Client: The target is a helix-turn-helix transcriptional regulator from Mycobacteroides.

Target sequence: MTYSEQSVELSEQSTTYLRPVQVEEQYPVKANHLAQLRHQGRGPRYIKRGRLIAYRASDIEQWLNDGLVEPRPPVVPSTSSRRRKASA

Starting antibody Fv, each chain numbered sequentially: VH: QVQLVQSGAEVKKPGSSVKVSCKSSGGSISRYVISWVRQAPGQGLDWMGGILPAYDWTAYAQKFQGRVTISADIFSNTAYMELNSLTSEDTAVYFCARRGLGNGINGMDVWGQGTTVTVSS VL: QSALTQPPAVSGTPGQRVTISCSGSDSIIRNYEFNWYQQFPGTAPKLLIYSNNKRPSVVPDRFSGSKSGTSASLAISGLQSEDEAEYYCAARLSLKTPTVFGGGTQLTVL

Here is the predicted structure of the unmutated complex.
């Protein structure tokens, strides 16, 4: 079974929304990390109905995009010094 | 203006491999899904797979799983698609395309010019 | 053999409204977001519609998309001769989900 067929055949609660474990299956983010973010009042938008937590795929994608920092080429040190990541 | 420029046409023998490049100018590929889509002569569009370079995270269509490798180099701003064990059924134009993440334009809104791969004996 | 079915051909006359359908299983139609692409001979596809019914600003507003319980649809109002092209629906659910293209529809302007 392809991943797309399996996702489409999930229960009605996955029609437009993904449970945290389904998010982890489909996106580079851990369900436990999502739980930590929810506890902190951070992270992607979500729906909470009682104990049910669900995410829209587009909101996960928006959150991933908002959190991207363009990497800089590494500086090759002449010694074994370690440089903290600079911020602008 | 963002452009995707692909490597040139290739003529290959059955059983060999091809690697097509897709270089972005005018914008980084790192936060976009770069997809590969092929089109055989007189046929429709056939999605092969894609990569989100910032996460080195790939997805493949089942029919190509095991034969295709998609990769990207963020610093050269180039994505690659390698297809192995070629047959005449792989003769097609191969496109790269990018799509955004999230709630903005998230369809494939920038396409490469296409790379013709001909597989003949 | 695509999971999405389009009519192979549609025709219209200048000024008419034409609709191109895209049919699939109830699960795909219900759960997937639909895009539409226009392709002229010898060129790469061009995005017309994303997220079922949204239009990039460069696309004229006479192109519209919709989705109902059994199909996705592309409508072209005020048909022009320059609209003669191949049109593809495409559907996607999530980042890891393969994009599925329909078989394509050749639009002829008579």
């Amino acid at each position: 079974m392809t991943y797309s067929e399996q996702s489409v055949e999930l229960s009605e609660q996955s029609t437009t929304y993904l449970r945290p474990v389904q998010v982890e299956e489909q996106y580079p983010v851990k369900a436990n990390h999502l739980a930590q973010l929810r506890h902190q009042g951070r992270g992607p938008r979500y729906i909470k109905r009682g104990r049910l937590i669900a995410y829209r795929a587009s909101d996960i994608e928006q959150w991933l995009n908002d959190g991207l920092v363009e990497p800089r080429p590494p500086v090759v040190p002449s010694t074994s010094s370690r440089r903290r990541k600079a911020s602008a | 203006q963002v452009q995707l420029v692909q490597s040139g046409a290739e003529v290959k023998k059955p059983g060999s491999s091809v690697k097509v490049s897709c270089k972005s100018s005018g914008g980084s590929i790192s936060r976009y899904v770069i997809s590969w889509v092929r089109q055989a002569p007189g046929q429709g569009l056939d999605w092969m797979g894609g990569i989100l370079p910032a996460y080195d995270w790939t997805a493949y269509a089942q029919k190509f799983q095991g034969r295709v490798t998609i990769s990207a180099d963020i610093f050269s701003n180039t994505a690659y698609m390698e297809l192995n064990s070629l047959t005449s059924e792989d003769t097609a134009v191969y496109f790269c395309a990018r799509r955004g993440l999230g709630n903005g334009i998230n369809g494939m809104d920038v396409w490469g010019q296409g790379t013709t791969v001909t597989v003949s004996s | 053999q695509s999971a999405l079915t389009q009519p192979p051909a549609v025709s219209g006359t200048p000024g008419q409204r034409v609709t191109i359908s895209c049919s699939g299983s109830d699960s795909i139609i219900r759960n997937y977001e639909f895009n539409w692409y226009q392709q002229f001979p010898g060129t790469a596809p061009k995005l017309l519609i994303y997220s079922n019914n949204k239009r990039p600003s460069v696309v004229p507003d006479r192109f519209s998309g919709s989705k109902s319980g059994t199909s996705a649809s592309l409508a072209i109002s005020g048909l022009q001769s320059e609209d003669e092209a191949e049109y593809y629906c495409a559907a996607r659910l999530s980042l890891k989900t393969p994009t599925v293209f329909g078989g394509g529809t050749q639009l002829t302007v008579l």

Consultant: Every structure and binding outcome here is predicted by computation, not measured.

Client: Evaluate a mutant with two changes in the light chain (L:), serine 27 to valine and lysine 96 to leucine.

Consultant: Predicted affinity decreases. In the starting design, L:Ser27 in CDR-L1 only grazes target Val8, while L:Lys96 in CDR-L3 rests against target Gln26. The mutant has no reliable placement. Leucine may suit that polar neighbor less well than lysine, but either change could be responsible.

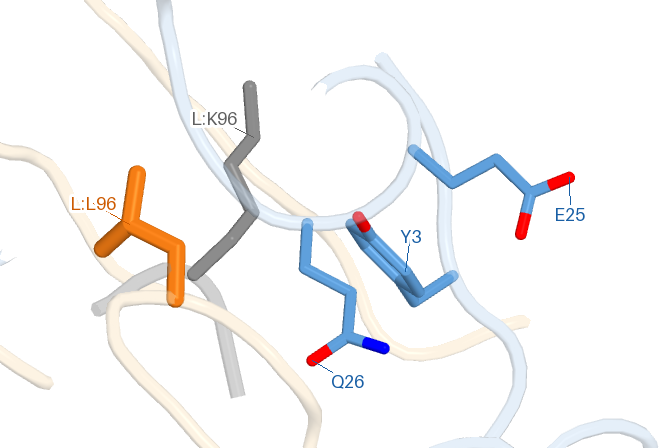
L:lysine 96 to leucine near target Glu25 and Gln26, with the old side chain gray, the new one orange and target residues blue. Only one of the repeated predictions is pictured each time, with dashes for its possible hydrogen bonds; a bond that most other predictions lack is treated as absent in the text.

Client: Would L:serine 94 to glycine with L:leucine 95 to alanine bind better or worse than the current lead, our starting design?

Consultant: Neither; the prediction is about the same. Both sit in CDR-L3. L:Ser94 hydrogen-bonds to target Gln26 and lies against Gln26 and Tyr27, which glycine hardly reaches. L:Ala95 still meets Tyr27 but loses leucine's backbone hydrogen bond to it. The binder shifts and L:Leu93 finds target Leu18, perhaps offsetting those losses.

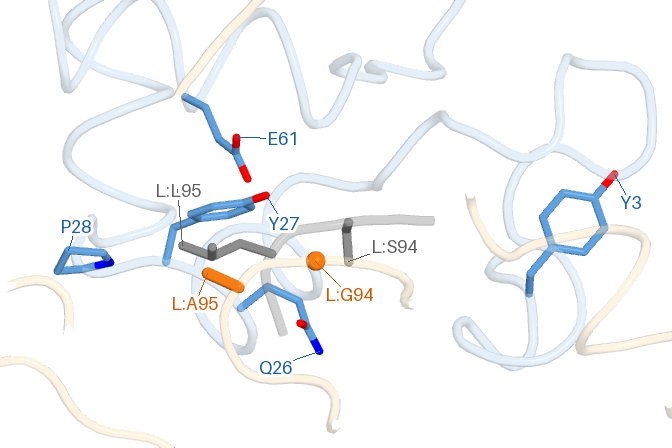
L:serine 94 to glycine and L:leucine 95 to alanine beside target Gln26, Tyr27 and Pro28.

Client: In the heavy chain (H:), would serine 28 to aspartate with arginine 99 to leucine be preferred?

Consultant: No, the current lead is predicted to bind better. H:Ser28 in CDR-H1 hydrogen-bonds to target Glu70, and H:Arg99 in CDR-H3 forms a salt bridge with target Glu61. No dependable pose emerges for the mutant. Aspartate would put like charges together and leucine cannot form the bridge, so both are plausible causes.

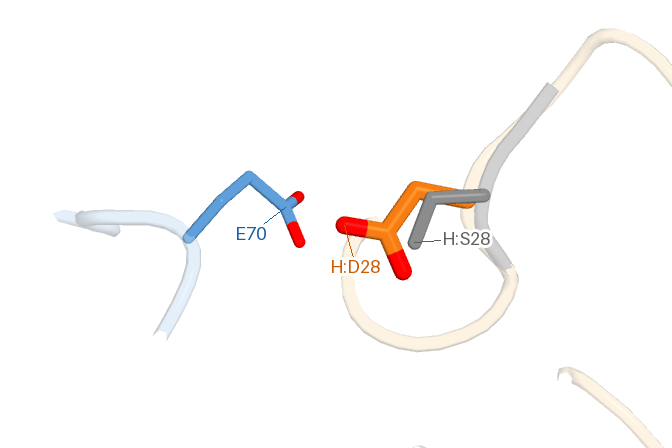
H:serine 28 to aspartate near target Glu70, overlaid on the earlier pose.

Client: How does H:serine 30 to asparagine stack up?

Consultant: Roughly level in predicted binding. H:Ser30 in CDR-H1 also hydrogen-bonds to target Glu70. With asparagine the pose shifts, leaving only a glancing touch on Glu70 and Pro71. That hydrogen bond appears dispensable, at least with a small polar replacement.

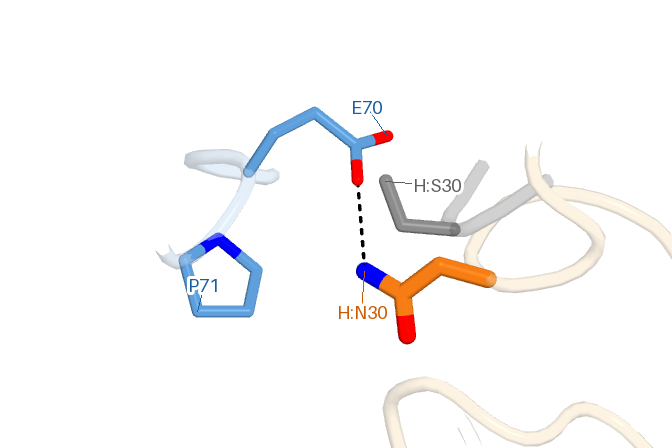
H:serine 30 to asparagine beside target Glu70 and Pro71.

Client: Is binding better after H:serine 28 to isoleucine with H:leucine 101 to alanine?

Consultant: No, it is predicted to be worse, and the complex becomes uncertain. Isoleucine lacks the hydroxyl that H:Ser28 offers target Glu70. H:Leu101 in CDR-H3 lies against Glu61 and Asn65 on a target helix, a surface alanine would probably cover less fully. The two effects cannot be separated.

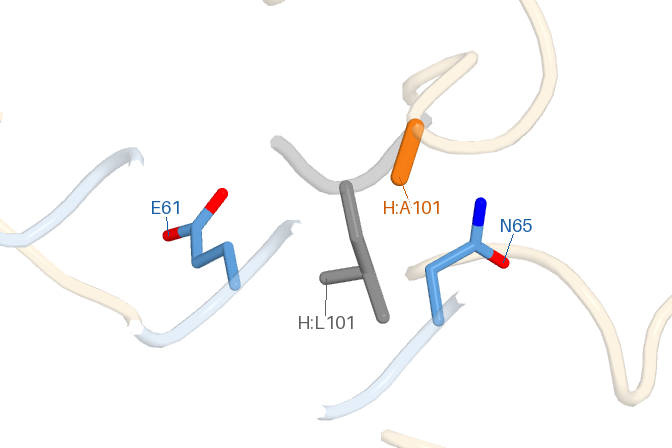
H:leucine 101 to alanine near target Glu61 and Asn65, overlaid on the earlier pose.

Client: Give me a verdict on the predicted effect of L:serine 94 to aspartate with L:lysine 96 to threonine.

Consultant: Decline. Both original residues touch target Gln26, and the mutant finds no convincing position. Together the changes add a negative charge and remove a positive one, which may be unwelcome near target Glu25.

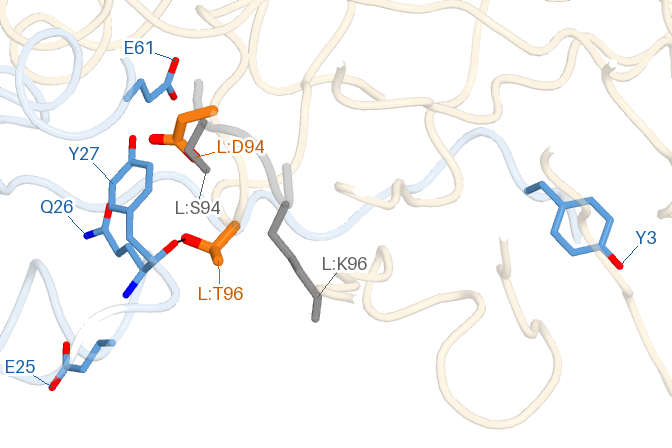
L:serine 94 to aspartate and L:lysine 96 to threonine near target Glu25, Gln26 and Tyr27.

Client: What does L:lysine 96 to tryptophan alone do to affinity?

Consultant: Affinity is expected to decrease. Lysine's contact with target Gln26 gives way to an unresolved binding mode, and here the effect belongs to one position. Leucine, threonine and tryptophan have all appeared in weaker predictions, suggesting that lysine's flexible reach or its charge matters.

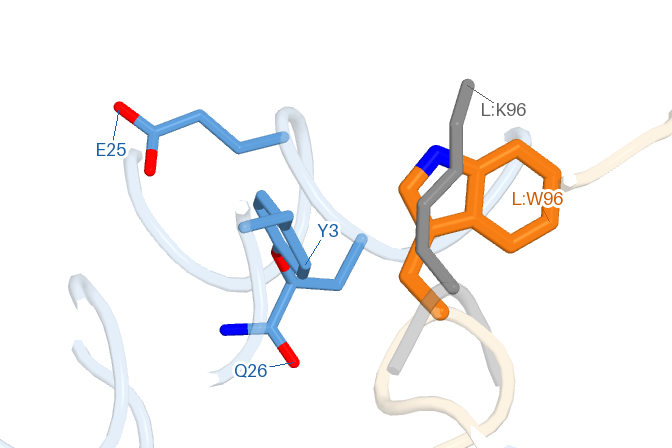
L:lysine 96 to tryptophan near target Glu25 and Gln26, overlaid on the earlier pose.

Client: Is H:leucine 101 to alanine with L:isoleucine 28 to glycine better or worse?

Consultant: Far worse by prediction, with no trustworthy pose. Alanine again shortens the side chain that covers target Glu61 and Asn65. L:Ile28 has no steady target contact, but glycine could loosen CDR-L1. Both mutants carrying H:Ala101 fall behind, though neither tests it alone.

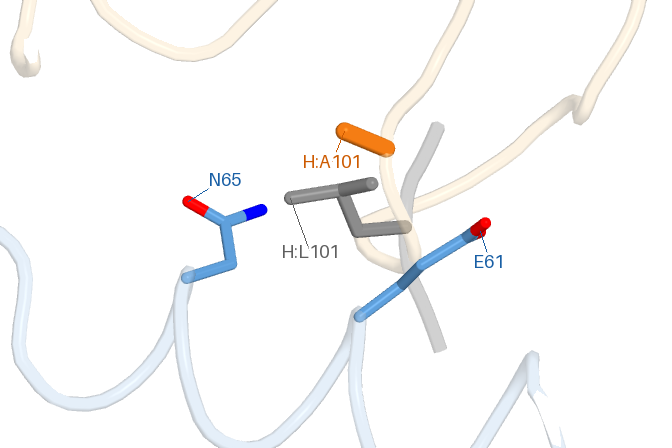
H:leucine 101 to alanine beside target Glu61 and Asn65.

Client: Would L:tyrosine 32 to methionine be preferred over the current lead?

Consultant: No, the predictions favor the lead. L:Tyr32 in CDR-L1 merely brushes target Val8, yet the mutant cannot be placed with confidence. So faint a contact does not explain the result; the ring might support the binder's own loops.

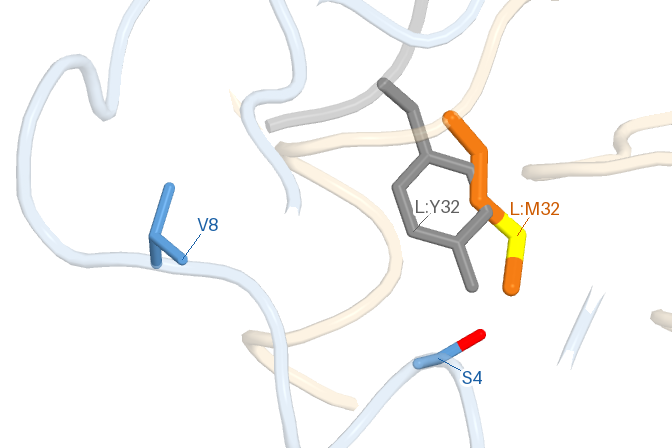
L:tyrosine 32 to methionine near target Ser4 and Val8.

Client: Where does H:arginine 31 to leucine with L:isoleucine 28 to glutamate stand?

Consultant: Behind the lead in predicted binding, without a settled pose. H:Arg31 in CDR-H1 hydrogen-bonds to target Asn65 and to the backbones of Asn65 and Leu68, while leaning on Leu68. A leucine side chain could pack there but cannot donate those bonds. That is a likely cost, although a charge at the non-contacting L:Ile28 could also contribute.

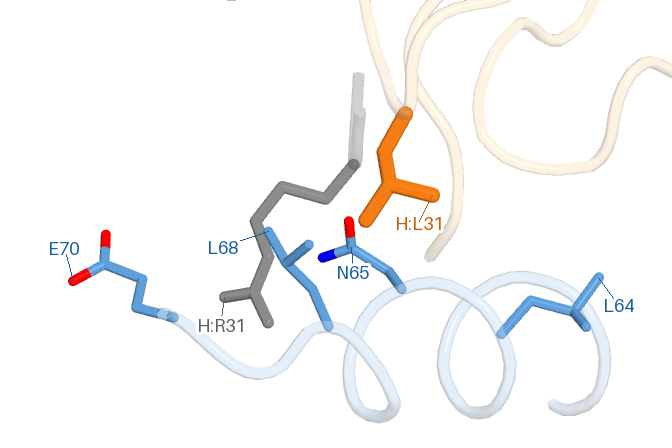
H:arginine 31 to leucine near target Asn65, Leu68 and Glu70.

Client: Does binding improve with H:asparagine 103 to lysine and L:arginine 30 to leucine?

Consultant: No, modelled binding is worse. H:Asn103 in CDR-H3 hydrogen-bonds to target Ser58 and has a backbone hydrogen bond with Gln62, whereas L:Arg30 in CDR-L1 scarcely touches target Thr15. The mutant's placement is unclear. Lysine may fit poorly, or the arginine may matter beyond its faint contact.

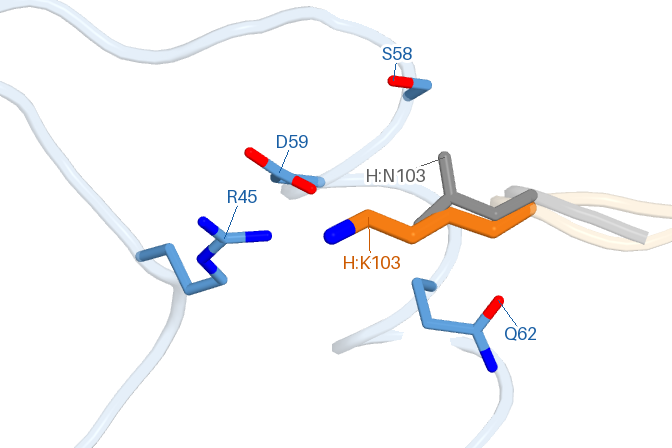
H:asparagine 103 to lysine near target Ser58, Asp59 and Gln62, overlaid on the earlier pose.

Client: What is predicted for H:serine 30 to histidine with H:arginine 31 to tyrosine?

Consultant: Decline. No credible pose emerges. Two rings replace the residues that hydrogen-bond to target Glu70, Asn65 and Leu68. Since H:Ser30 tolerates asparagine, I suspect the loss of H:Arg31 more, though histidine's bulk remains a possible cause.

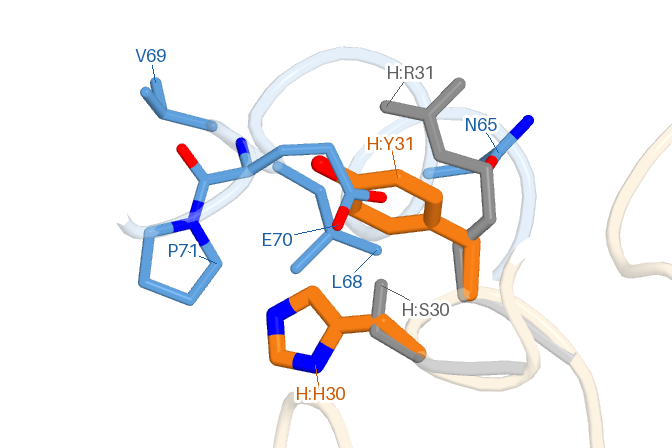
H:serine 30 to histidine and H:arginine 31 to tyrosine near target Asn65, Leu68 and Glu70, overlaid on the earlier pose.

Client: Evaluate H:tryptophan 57 to phenylalanine with H:asparagine 103 to arginine.

Consultant: Predicted affinity increases, and this becomes the current lead. In CDR-H2, H:Phe57 keeps tryptophan's packing on target Tyr27 and Pro28 and adds Gln26. H:Arg103 gives up the Ser58 hydrogen bond but lies along Ser58 and Gln62, keeps the backbone bond with Gln62, and gains a salt bridge to target Asp59.

The binder also shifts. L:Asn31 trades target Thr15 for a backbone hydrogen bond with Thr16, L:Leu93 meets Thr16, and L:Lys67 bonds to the backbone of Gln13, while L:Leu95 loses its backbone bond with Tyr27. The salt bridge is an appealing explanation, but neither change is isolated, and the earlier H:Lys103 mutant cautions against crediting charge alone.

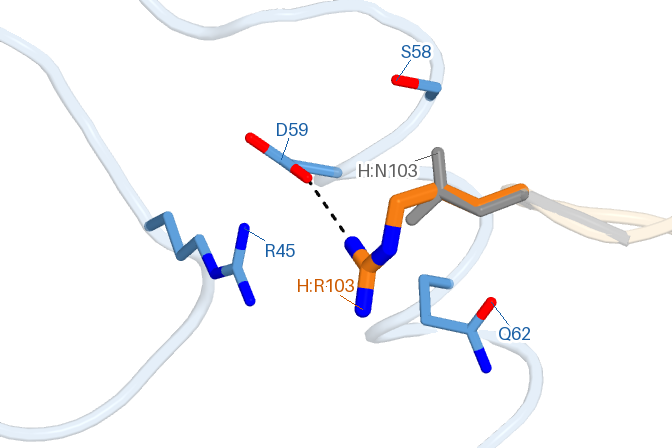
H:asparagine 103 to arginine near target Arg45, Ser58, Asp59 and Gln62, with the old binder overlaid on the new pose.

Client: Would L:leucine 95 to phenylalanine bind better or worse than this lead?

Consultant: Far better, by prediction, so it takes over as the current lead. L:Phe95 packs against target Tyr27, as leucine does, and restores the backbone hydrogen bond with it. H:Leu52 now reaches target Pro28, and H:Leu101 gains a backbone bond with Asn65. The bond from L:Lys67 to Gln13 and a backbone bond between L:Lys96 and Gln26 drop out. An aromatic ring against Tyr27 may seat the whole binder better, and this single change earns the credit.

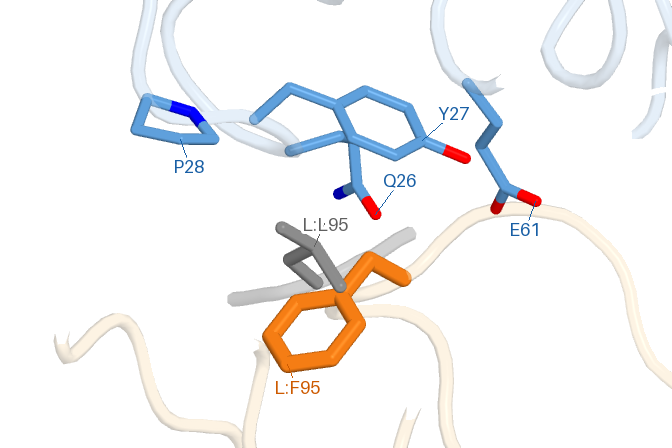
L:leucine 95 to phenylalanine beside target Gln26, Tyr27 and Pro28.

Client: Would L:leucine 93 to glutamine with L:serine 94 to alanine be preferred?

Consultant: Yes, it is predicted to bind better, and both changes are kept. L:Leu93 rests on target Thr15 and Thr16, whereas glutamine only skims Thr16. L:Ala94 still packs against Gln26 and Tyr27 but lacks serine's hydrogen bond to Gln26. These thinner contacts do not explain the gain, and neither change can be singled out.

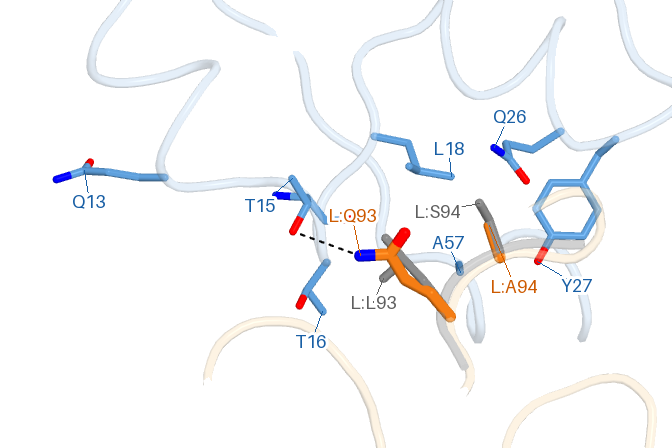
L:leucine 93 to glutamine and L:serine 94 to alanine near target Thr15, Thr16, Gln26 and Tyr27.

Client: Which design is best overall?

Consultant: That one, carrying H:Phe57, H:Arg103, L:Gln93, L:Ala94 and L:Phe95. It has a confidently modelled interface and is predicted to bind far better than the start.

Its sequence: VH: QVQLVQSGAEVKKPGSSVKVSCKSSGGSISRYVISWVRQAPGQGLDWMGGILPAYDFTAYAQKFQGRVTISADIFSNTAYMELNSLTSEDTAVYFCARRGLGRGINGMDVWGQGTTVTVSS VL: QSALTQPPAVSGTPGQRVTISCSGSDSIIRNYEFNWYQQFPGTAPKLLIYSNNKRPSVVPDRFSGSKSGTSASLAISGLQSEDEAEYYCAARQAFKTPTVFGGGTQLTVL

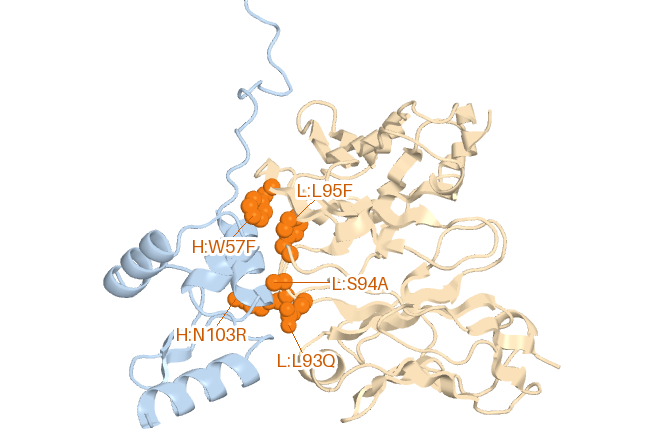
The final complex, with the target pale blue, the binder pale orange and side chains that differ from the start as orange spheres.

Client: What does this target want from a binder?

Consultant: The predictions favor aromatic packing around target Gln26, Tyr27 and Pro28, most clearly from L:Phe95. H:Phe57 and H:Leu52 join it, and H:Tyr55 spans Pro28, Leu64 and Leu68. Beside Gln26, they favor a small L:Ala94 and keeping L:Lys96, with L:Thr97 adding hydrogen bonds.

Along the target's acidic helix, they favor arginines: H:Arg99 and L:Arg92 at Glu61, and H:Arg103 at Asp59, despite the like charge of nearby target Arg45. H:Leu101 covers Glu61 and Asn65, while H:Arg31 hydrogen-bonds to Asn65 and Leu68 and now forms a salt bridge with Glu70.

They disfavor replacing L:Lys96 with tryptophan or L:Tyr32 with methionine. On the weaker evidence of paired changes, they also argue against removing H:Arg31 or H:Arg99, shrinking H:Leu101, and adding acidic residues near target Glu25 or Glu70. The side-chain hydrogen bonds of H:Ser30 and L:Ser94 appear expendable.